# Side-chain replacements in a nanobody modelled against purine nucleoside phosphorylase

Target, a bacterial protein annotated as purine nucleoside phosphorylase: MSLLEQCIIPEWPAPKNVRALQTTRNGGISAAPYDSFNLSSYVGDDPVAVTRNRELLQTVLPGEPLWLQQVHGITVADADHATQPVKADASISSQPGSVCVAMTADCLPVLLCNDRGSVVSAVHAGWRGLCDGVIEQTAYAMDEPGHALMAWMGPAIGANAFEVGDEVRAEFIAKNPQAAAAFRQNLPGKWLADIYHLARLRLSDLGITRVYGGGLCTYTDSKKFFSFRRDNVTGRMGTFIWLEQ

Starting nanobody: QVQLVESGGGLVQTGDSLRLSCAASGRTYLLLTMGWFRQAPGKERELVAAIKVFSGRPYYADFAKGRFTISRDNAKNMLYLRMSSLKPEDTAVYYCAASDGVPREDAAESYDYWGQGTQVTVSS

Predicted structure:
């Protein structure tokens, strides 16, 4: 099965020149516990394997992605002009051939584009960055009204697996009381969080109501996805977006 | 770390035009907003104009609308302020400012990086 057949193509009404790709754990050469398509050089995998996996990926991408040193913050990098290394949790592009990426193994990847197909972004939204406003920072940089934007949510840890403490729930509720609906108590002081629901709330506050994807669980589907919460030492998937000419 | 260096200030007469420049260096690819502020003797620093780095959309203080133009050359990391129909009340030190977070455009405290300033003096 080819690399492309192992990937997920976002199903969303993006302009034809907006291209996007979601990798899975499959289609690469990494050995356990990173088997097989690990894209991160920061997780302890063989650097030769990571290089080879990234080379395979470049056969389907128009150029080298702006790989980020993700720090669970809210900083947005300009993928058209940045030079690595870059500490950021989101990137934005308006030039054909520049590739934005978010790397994850449970954290929420979010892709954004506008109706004109003139600007794209990729966002790494762990719970801290999501709560602190990484989506809002990215939307600010895109400079489009919310109704002109659409979002695609890639595979993240699902609501039946994402256990968090009272402190995480309290932080989200402090931002928006409606966030309480995204948490279900399963043990004293422990909650199951729906990070997809939390992201939809943040997107809705920005006027971004065209939201696609979601509904997957990286923890549960161990054949298809890396999960940090499940496996601890594991690889990272990539969520990519770029403009064609 | 971003460094900002202004140039182009000087002494001009009422009605003249002047273009200020600001060279940005360092981690400029993280910037979201750049702007020009000014401070006249005995007054607080006030916004002149701001620009969203990625989109190029400008925002102007009321006194600047119609007389001043902010622009940016992304390839050269240059910010410009073209000022026309200058008046004595435009006399001030003009500062280049930038932010890598979302600022309130008119709130000086929300900008992270500042230049040293360039003096503009408009004689009557």
């Amino acid at each position: 099965m080819s690399l492309l057949e192992q990937c997920i193509i976002p199903e969303w009404p993006a302009p034809k020149n907006v291209r996007a790709l979601q990798t899975t754990r499959n289609g690469g050469i990494s050995a356990a516990p990173y088997d097989s398509f690990n894209l991160s050089s920061y997780v302890g995998d063989d650097p030769v394997a990571v290089t080879r996996n990234r080379e395979l990926l470049q056969t389907v991408l128009p150029g080298e992605p702006l790989w980020l040193q993700q720090v669970h913050g809210i900083t947005v990098a300009d993928a058209d002009h940045a030079t690595q290394p870059v500490k950021a949790d989101a990137s934005i592009s308006s030039q054909p051939g520049s590739v934005c990426v978010a790397m994850t193994a449970d954290c929420l990847p979010v892709l954004l584009c506008n109706d004109r197909g003139s600007v794209v972004s990729a966002v790494h939204a762990g719970w801290r960055g999501l709560c602190d406003g990484v989506i809002e920072q990215t939307a600010y940089a895109m400079d489009e009204p919310g109704h002109a934007l659409m979002a695609w949510m890639g595979p993240a840890i699902g609501a039946n697996a994402f256990e968090v403490g009272d402190e995480v729930r309290a932080e989200f509720i402090a931002k928006n009381p409606q966030a309480a609906a995204a948490f279900r108590q399963n043990l004293p002081g422990k909650w199951l969080a729906d990070i997809y629901h939390l992201a939809r709330l943040r997107l809705s506050d920005l006027g971004i109501t065209r939201v696609y994807g979601g509904g997957l669980c990286t923890y549960t589907d161990s054949k298809k996805f890396f999960s940090f919460r499940r496996d601890n030492v594991t690889g990272r998937m990539g969520t990519f977006i770029w403009l064609e000419q | 770390q971003v460094q900002l260096v202004e140039s182009g200030g000087g002494l001009v007469q009422t009605g003249d035009s002047l273009r200020l420049s600001c060279a940005a260096s360092g981690r400029t690819y993280l910037l979201l907003t750049m702007g020009w502020f000014r401070q006249a003797p005995g007054k607080e620093r006030e916004l002149v104009a701001a620009i969203k780095v990625f989109s190029g959309r400008p925002y102007y203080a009321d006194f600047a609308k119609g007389r001043f133009t902010i622009s940016r050359d992304n390839a050269k990391n240059m910010l410009y302020l073209r000022m026309s129909s200058l008046k004595p009340e435009d006399t001030a030190v003009y500062y280049c400012a930038a932010s890598d977070g979302v600022p309130r455009e008119d709130a000086a405290e929300s900008y992270d990086y500042w230049g040293q300033g360039t003096q503009v003096t408009v004689s009557s």

The site spanned a target helix carrying Gln137 and Tyr140, nearby Asp143, and a patch of strands and loops around Asp78 and Ile92. The nanobody approached it with all three binding loops, CDR1, CDR2 and CDR3. Numbering is sequential along each chain, not by an antibody scheme.

All structures and outcomes here came from computational prediction, with nothing measured in an assay. Each mutant was made from and compared with the parent sequence, the best design up to that point. Every replacement was in the nanobody.

## Tryptophan in place of Asp100, leucine in place of Pro103

The predicted effect was strongly negative. In CDR3, Asp100 had grazed target Gln137, whereas tryptophan packed on target Thr75. Leucine lost the proline's light touch on target Tyr140. Removing proline may have loosened the loop, but the two effects were not separated.

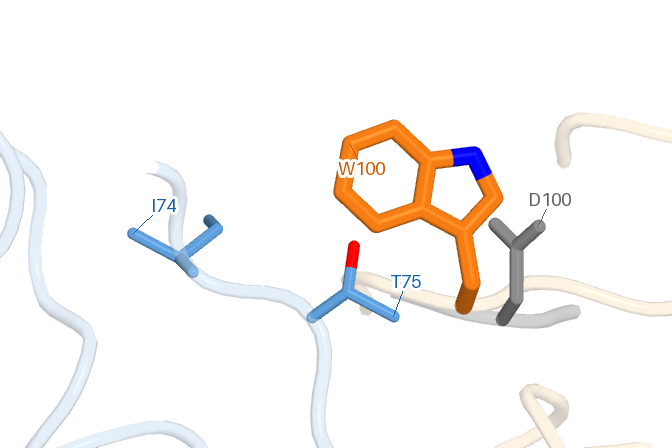
Tryptophan in place of Asp100 near target Ile74 and Thr75, with old side chains gray, new ones orange and target residues blue. Only one of the repeated predictions is pictured each time, with dashes for its possible hydrogen bonds; the text follows the consensus of the predictions, so the two can differ.

## Isoleucine in place of Leu32, tryptophan in place of Asp100

This mutant was a poorer predicted binder. Isoleucine in CDR1 packed on target Tyr140, as leucine had. Trp100 again lay against target Thr75 and also made a backbone hydrogen bond to target Gln137. Contacts were kept or gained, so they did not explain the decline.

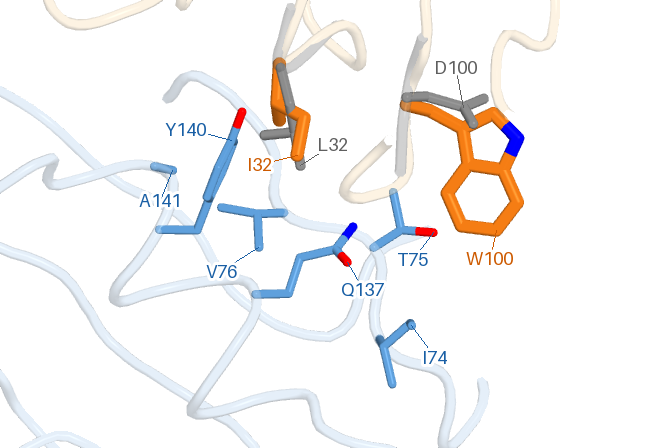
Isoleucine at 32 and tryptophan at 100, with target Thr75, Gln137 and Tyr140.

## Tyrosine in place of Leu32, isoleucine in place of Pro103

These replacements were expected to hurt badly, and the complex could not be modelled with confidence. Both original residues had lain by target Tyr140, the leucine packing against it and the proline only brushing it. A bulky ring at 32 may have crowded that spot, or CDR3 may have needed the proline's rigidity.

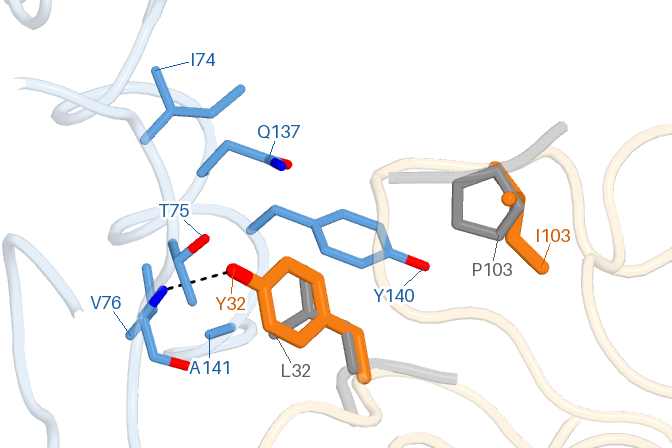
Tyrosine at 32 and isoleucine at 103, near target Gln137, Tyr140 and Ala141.

## Asparagine in place of Thr33, tyrosine in place of Phe54

The predicted effect was negative. Asparagine preserved the CDR1 hydrogen bond to target Tyr140. In CDR2, tyrosine kept the phenylalanine's packing on target Asp78, Ile92, Ser93 and Ser94, and added hydrogen bonds to target Asp80 and Ser94. Burying a hydroxyl means stripping away its water, which may have offset those bonds, though Asn33 could equally have been responsible.

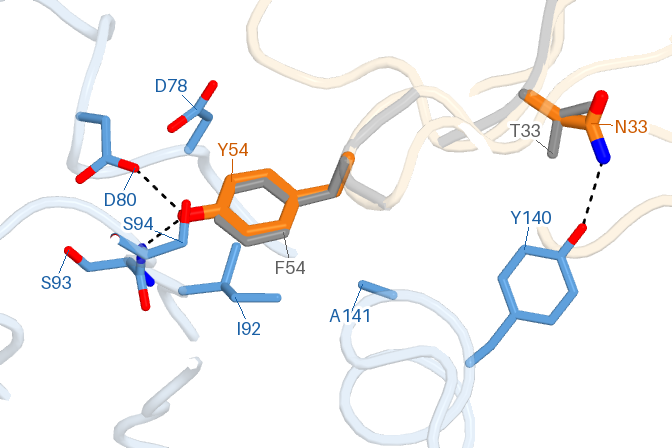
Tyrosine at 54 and asparagine at 33, with target Asp80, Ser94 and Tyr140.

## Glycine in place of Phe54, isoleucine in place of Val102

A much poorer predicted binder resulted, with no reliable placement on the target. Glycine removed the entire ring that had rested on target Ile92 and its neighbours, probably the greater disruption. Isoleucine only slightly enlarged Val102, which had packed on target Gln137 and Tyr140.

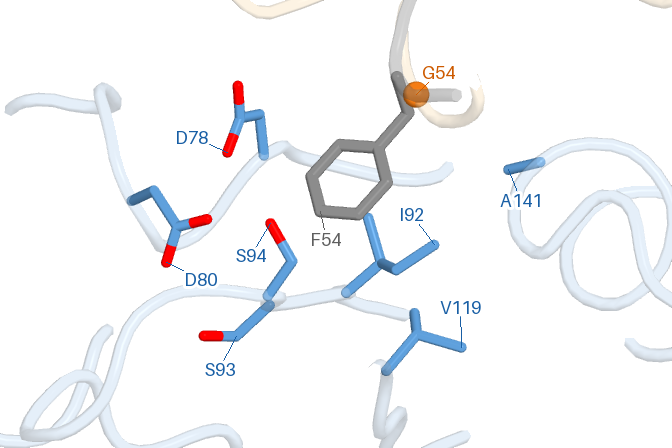
Glycine in place of Phe54, laid onto the parent's pose, near target Asp78, Ile92 and Ser94.

## Tyrosine in place of Phe54, leucine in place of Arg57, proline in place of Glu105

Together these had a large negative predicted effect, leaving the binding mode uncertain. Besides altering the ring at 54, they removed two polar partners. Leucine could not reproduce the salt bridge from Arg57 to target Asp143, nor proline the hydrogen bond from Glu105 to target Tyr140.

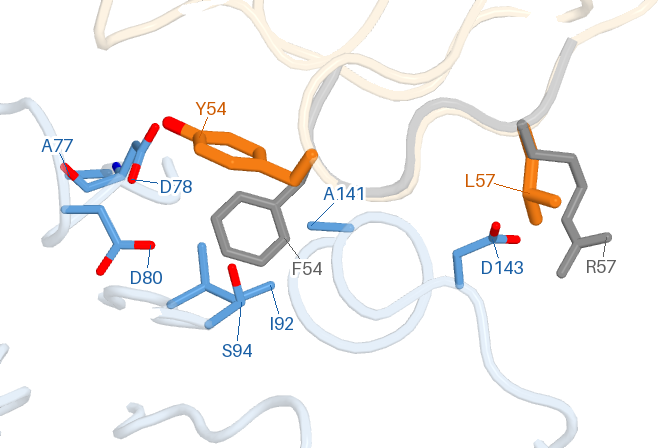
Tyrosine at 54 and leucine at 57, laid onto the parent's pose, with target Asp78, Ile92 and Asp143.

## Leucine in place of Tyr29, isoleucine in place of Leu30, tyrosine in place of Phe54

This combination was expected to hurt severely and gave no dependable complex. Tyr29 had packed on target Ala82 and Val86 and formed a backbone-to-backbone hydrogen bond with target Asp78, while Leu30 had covered target Thr75 and Ala77. Tyr54 had been compatible with a defined pose before, so the reshaped CDR1 was a plausible contributor.

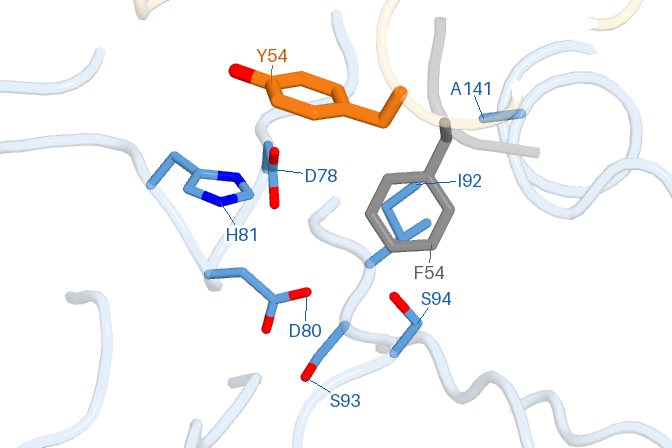
Tyrosine in place of Phe54, near target Asp78, Asp80 and Ile92.

## Threonine in place of Gly101, isoleucine in place of Glu105

The predicted effect was essentially neutral, and the parent sequence was retained. Gly101 had skimmed target Gln137, and threonine added only a faint touch on target Ile74. Isoleucine gave up the glutamate's hydrogen bond to target Tyr140 and hardly reached the ring, suggesting that this bond was dispensable.

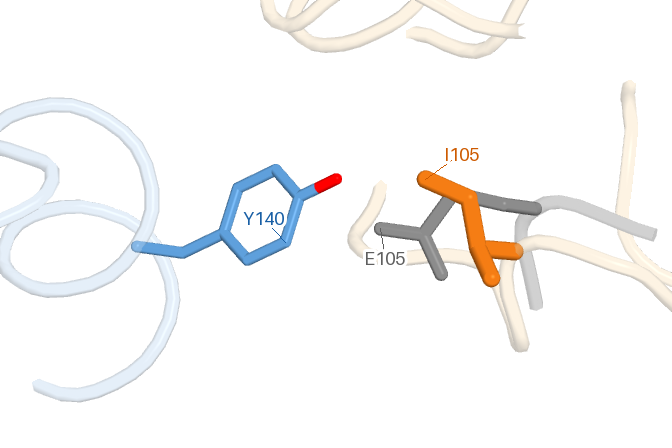
Isoleucine in place of Glu105, beside target Tyr140.

## Arginine in place of Phe54, tyrosine in place of Arg57

This mutant was a far poorer predicted binder, and its position was unresolved. CDR2 still held a ring and a positive charge, but in exchanged places. Presumably flexible arginine substituted poorly for the ring on target Ile92, while neutral tyrosine could form no salt bridge with target Asp143.

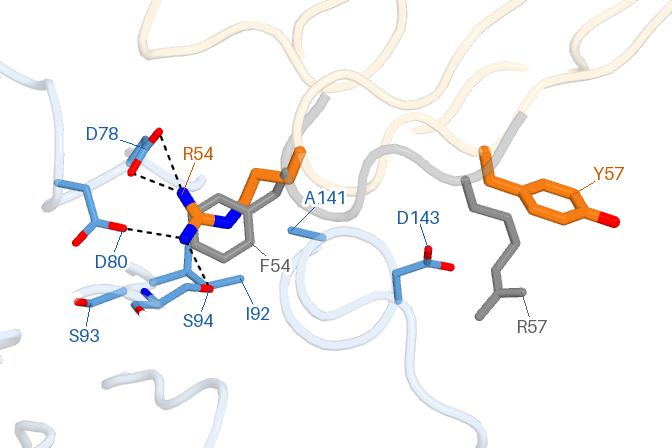
Arginine at 54 and tyrosine at 57, with target Asp78, Ile92 and Asp143.

## Tyrosine in place of Leu32, leucine in place of Phe54

The predicted effect was sharply negative, with no trustworthy pose. Tyrosine again enlarged the residue that had packed on target Tyr140. Leucine kept position 54 hydrophobic but offered no flat face to the patch around target Ile92. Either mismatch in shape could have been enough.

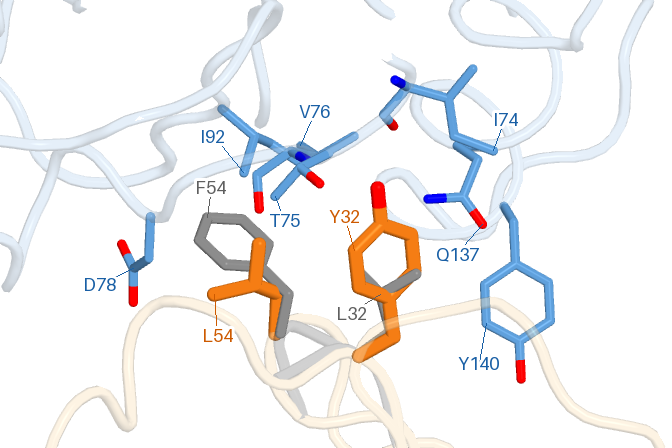
Leucine at 54 and tyrosine at 32, laid onto the parent's pose, with target Asp78, Ile92 and Tyr140.

## Asparagine in place of Arg104, isoleucine in place of Glu105

This mutant was a better predicted binder and became the parent sequence. Neither arginine nor asparagine at 104 held a steady target contact, and Ile105 again traded a hydrogen bond for a glancing touch on target Tyr140. No new contact explained the gain. Ile105 had been neutral alongside Thr101, so the benefit may have involved Asn104 or the pairing.

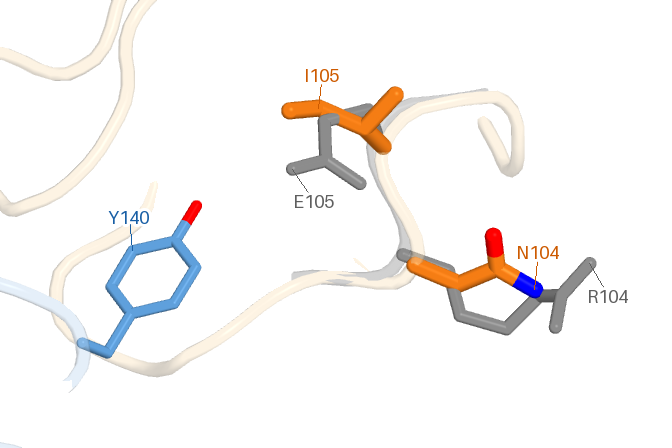
Isoleucine at 105 and asparagine at 104, with target Tyr140.

## Phenylalanine in place of Leu32, asparagine in place of Gly101

These replacements were expected to hurt greatly, and no convincing complex emerged. Gly101 had only grazed target Gln137 and had already accepted threonine in one mutant. Suspicion therefore fell more on position 32, where an aromatic ring once more displaced the leucine beside target Tyr140, although Asn101 was not ruled out.

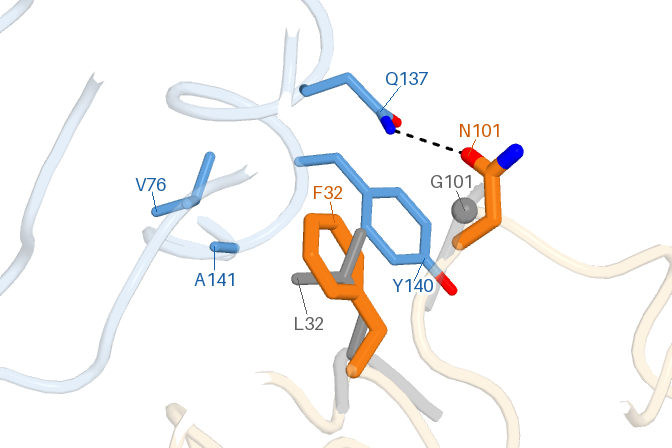
Phenylalanine at 32 and asparagine at 101, near target Val76, Gln137 and Tyr140.

## Isoleucine in place of Gly101, glycine in place of Asp106

The predicted effect was positive, and both replacements joined the parent sequence. Isoleucine kept the light contact with target Gln137 and just reached target Ile74, a suitable hydrophobic partner. Position 106 had no lasting target contact before or after. Such small differences suggested that a change in CDR3 shape or flexibility might also have contributed.

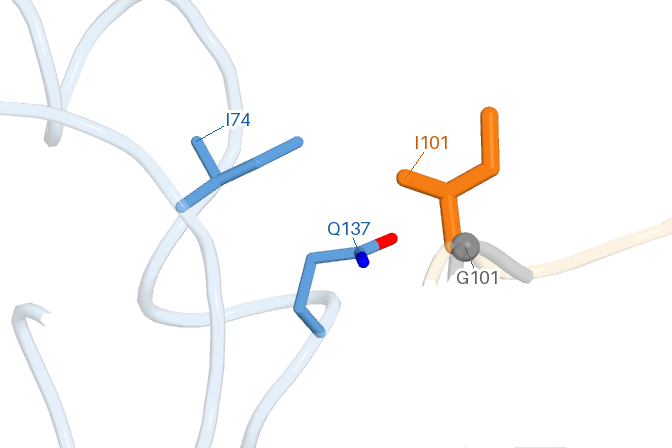
Isoleucine in place of Gly101, with target Ile74 and Gln137.

## Glycine in place of Leu30, glutamate in place of Asp100, arginine in place of Val102

This set was expected to help and was carried forward whole. Glycine surrendered the leucine's packing on target Thr75 and Ala77, merely brushing target Thr75 and Val76, while neighbouring Tyr29 gained a hydrogen bond to the backbone of target Lys87. Glu100 made a backbone hydrogen bond to target Gln137, which aspartate had only grazed.

Arg102 kept the valine's backbone bond to target Gln137 and its packing on Tyr140, but its other packing partner shifted from Gln137 to Glu136. A long, positive side chain plausibly suited that acidic neighbour, although no salt bridge was seen. No single replacement could be credited.

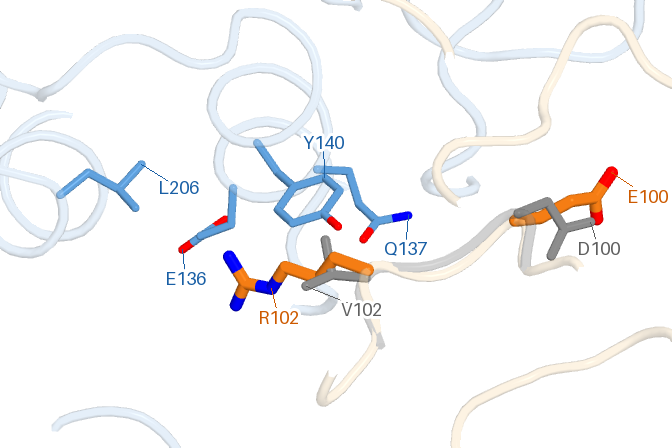
Arginine at 102 and glutamate at 100, with target Glu136, Gln137 and Tyr140.

## Isoleucine in place of Leu32, serine in place of Ile101

The result was a poorer predicted binder. Ile32 kept the contact with target Tyr140 and added one with Gln137. In the parent sequence Ile101 now packed on target Ile74, but small, polar serine only skimmed target Gln137. Lost hydrophobic packing was a likely cost, though both mutants containing Ile32 had declined.

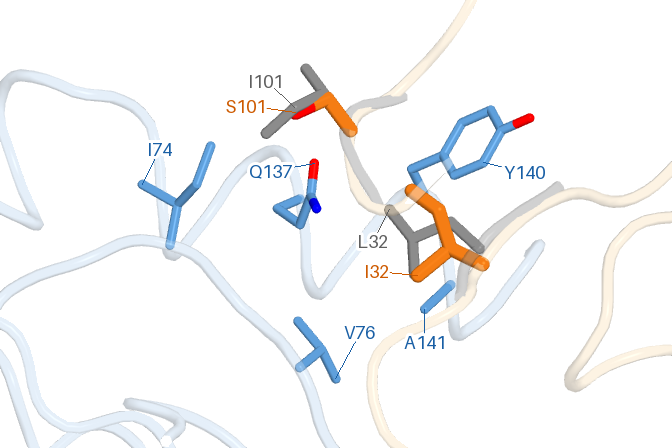
Isoleucine at 32 and serine at 101, with target Ile74, Gln137 and Tyr140.

## Phenylalanine in place of Arg27, proline in place of Gly30, leucine in place of Ile105

The predicted effect was heavily negative. Phenylalanine lost the arginine's slight contact with target Lys87, and Leu105 stayed at the fringe of target Tyr140. Proline packed on target Val76, Ala77 and Val86, and Leu32 gained target Ala141.

Tyr29, however, shifted onto target Thr75 and Lys87, losing its backbone bond to Asp78 and its packing on Ala82 and Val86. Proline's constrained backbone may have pushed CDR1 out of register.

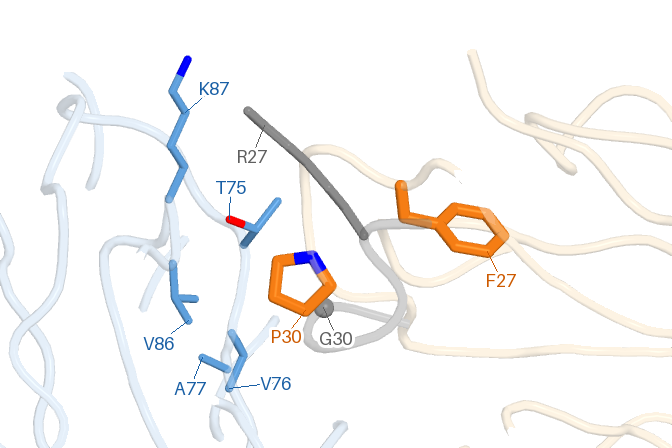
Proline at 30 and phenylalanine at 27, with target Val76, Ala77, Val86 and Lys87.

## The resulting design and what the target favored

The best design carried Gly30, Glu100, Ile101, Arg102, Asn104, Ile105 and Gly106. It was a far better predicted binder than the start, with a confidently modelled interface.

Final nanobody: QVQLVESGGGLVQTGDSLRLSCAASGRTYGLLTMGWFRQAPGKERELVAAIKVFSGRPYYADFAKGRFTISRDNAKNMLYLRMSSLKPEDTAVYYCAASEIRPNIGAAESYDYWGQGTQVTVSS

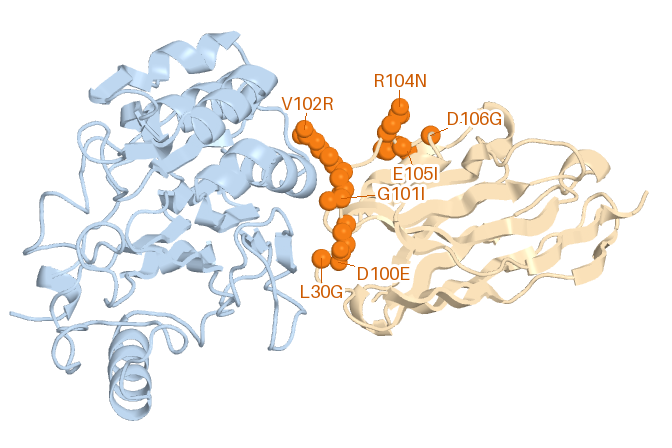
The whole final complex, target pale blue and nanobody pale orange, with side chains that differ from the start as orange spheres.

Since replacements always came in groups, preferences at single positions remained inferences. In CDR1, the predictions favored Tyr29 lying on target Ala82 and Val86 with its backbone bonded to Asp78, and Leu32 and Thr33 meeting target Tyr140. In CDR2, they favored phenylalanine at 54 on the target's Ile92 patch, with positive Lys52 and Arg57 and hydrogen-bonding Ser55 around target Asp143.

CDR3 offered the most room for change. The favored arrangement had hydrophobic Ile101 on target Ile74, long Arg102 along target Glu136 and Tyr140, Pro103 on Tyr140, and backbone hydrogen bonds to Gln137 from positions 100 and 102. Charged side chains at 104 to 106 appeared unnecessary.

The predictions disfavored designs with an aromatic residue or isoleucine at 32, proline at 30 or tryptophan at 100, and those that gave up Phe54, Arg57 or Pro103. Extra contacts alone did not ensure a better prediction, particularly when Tyr29 lost its original hold.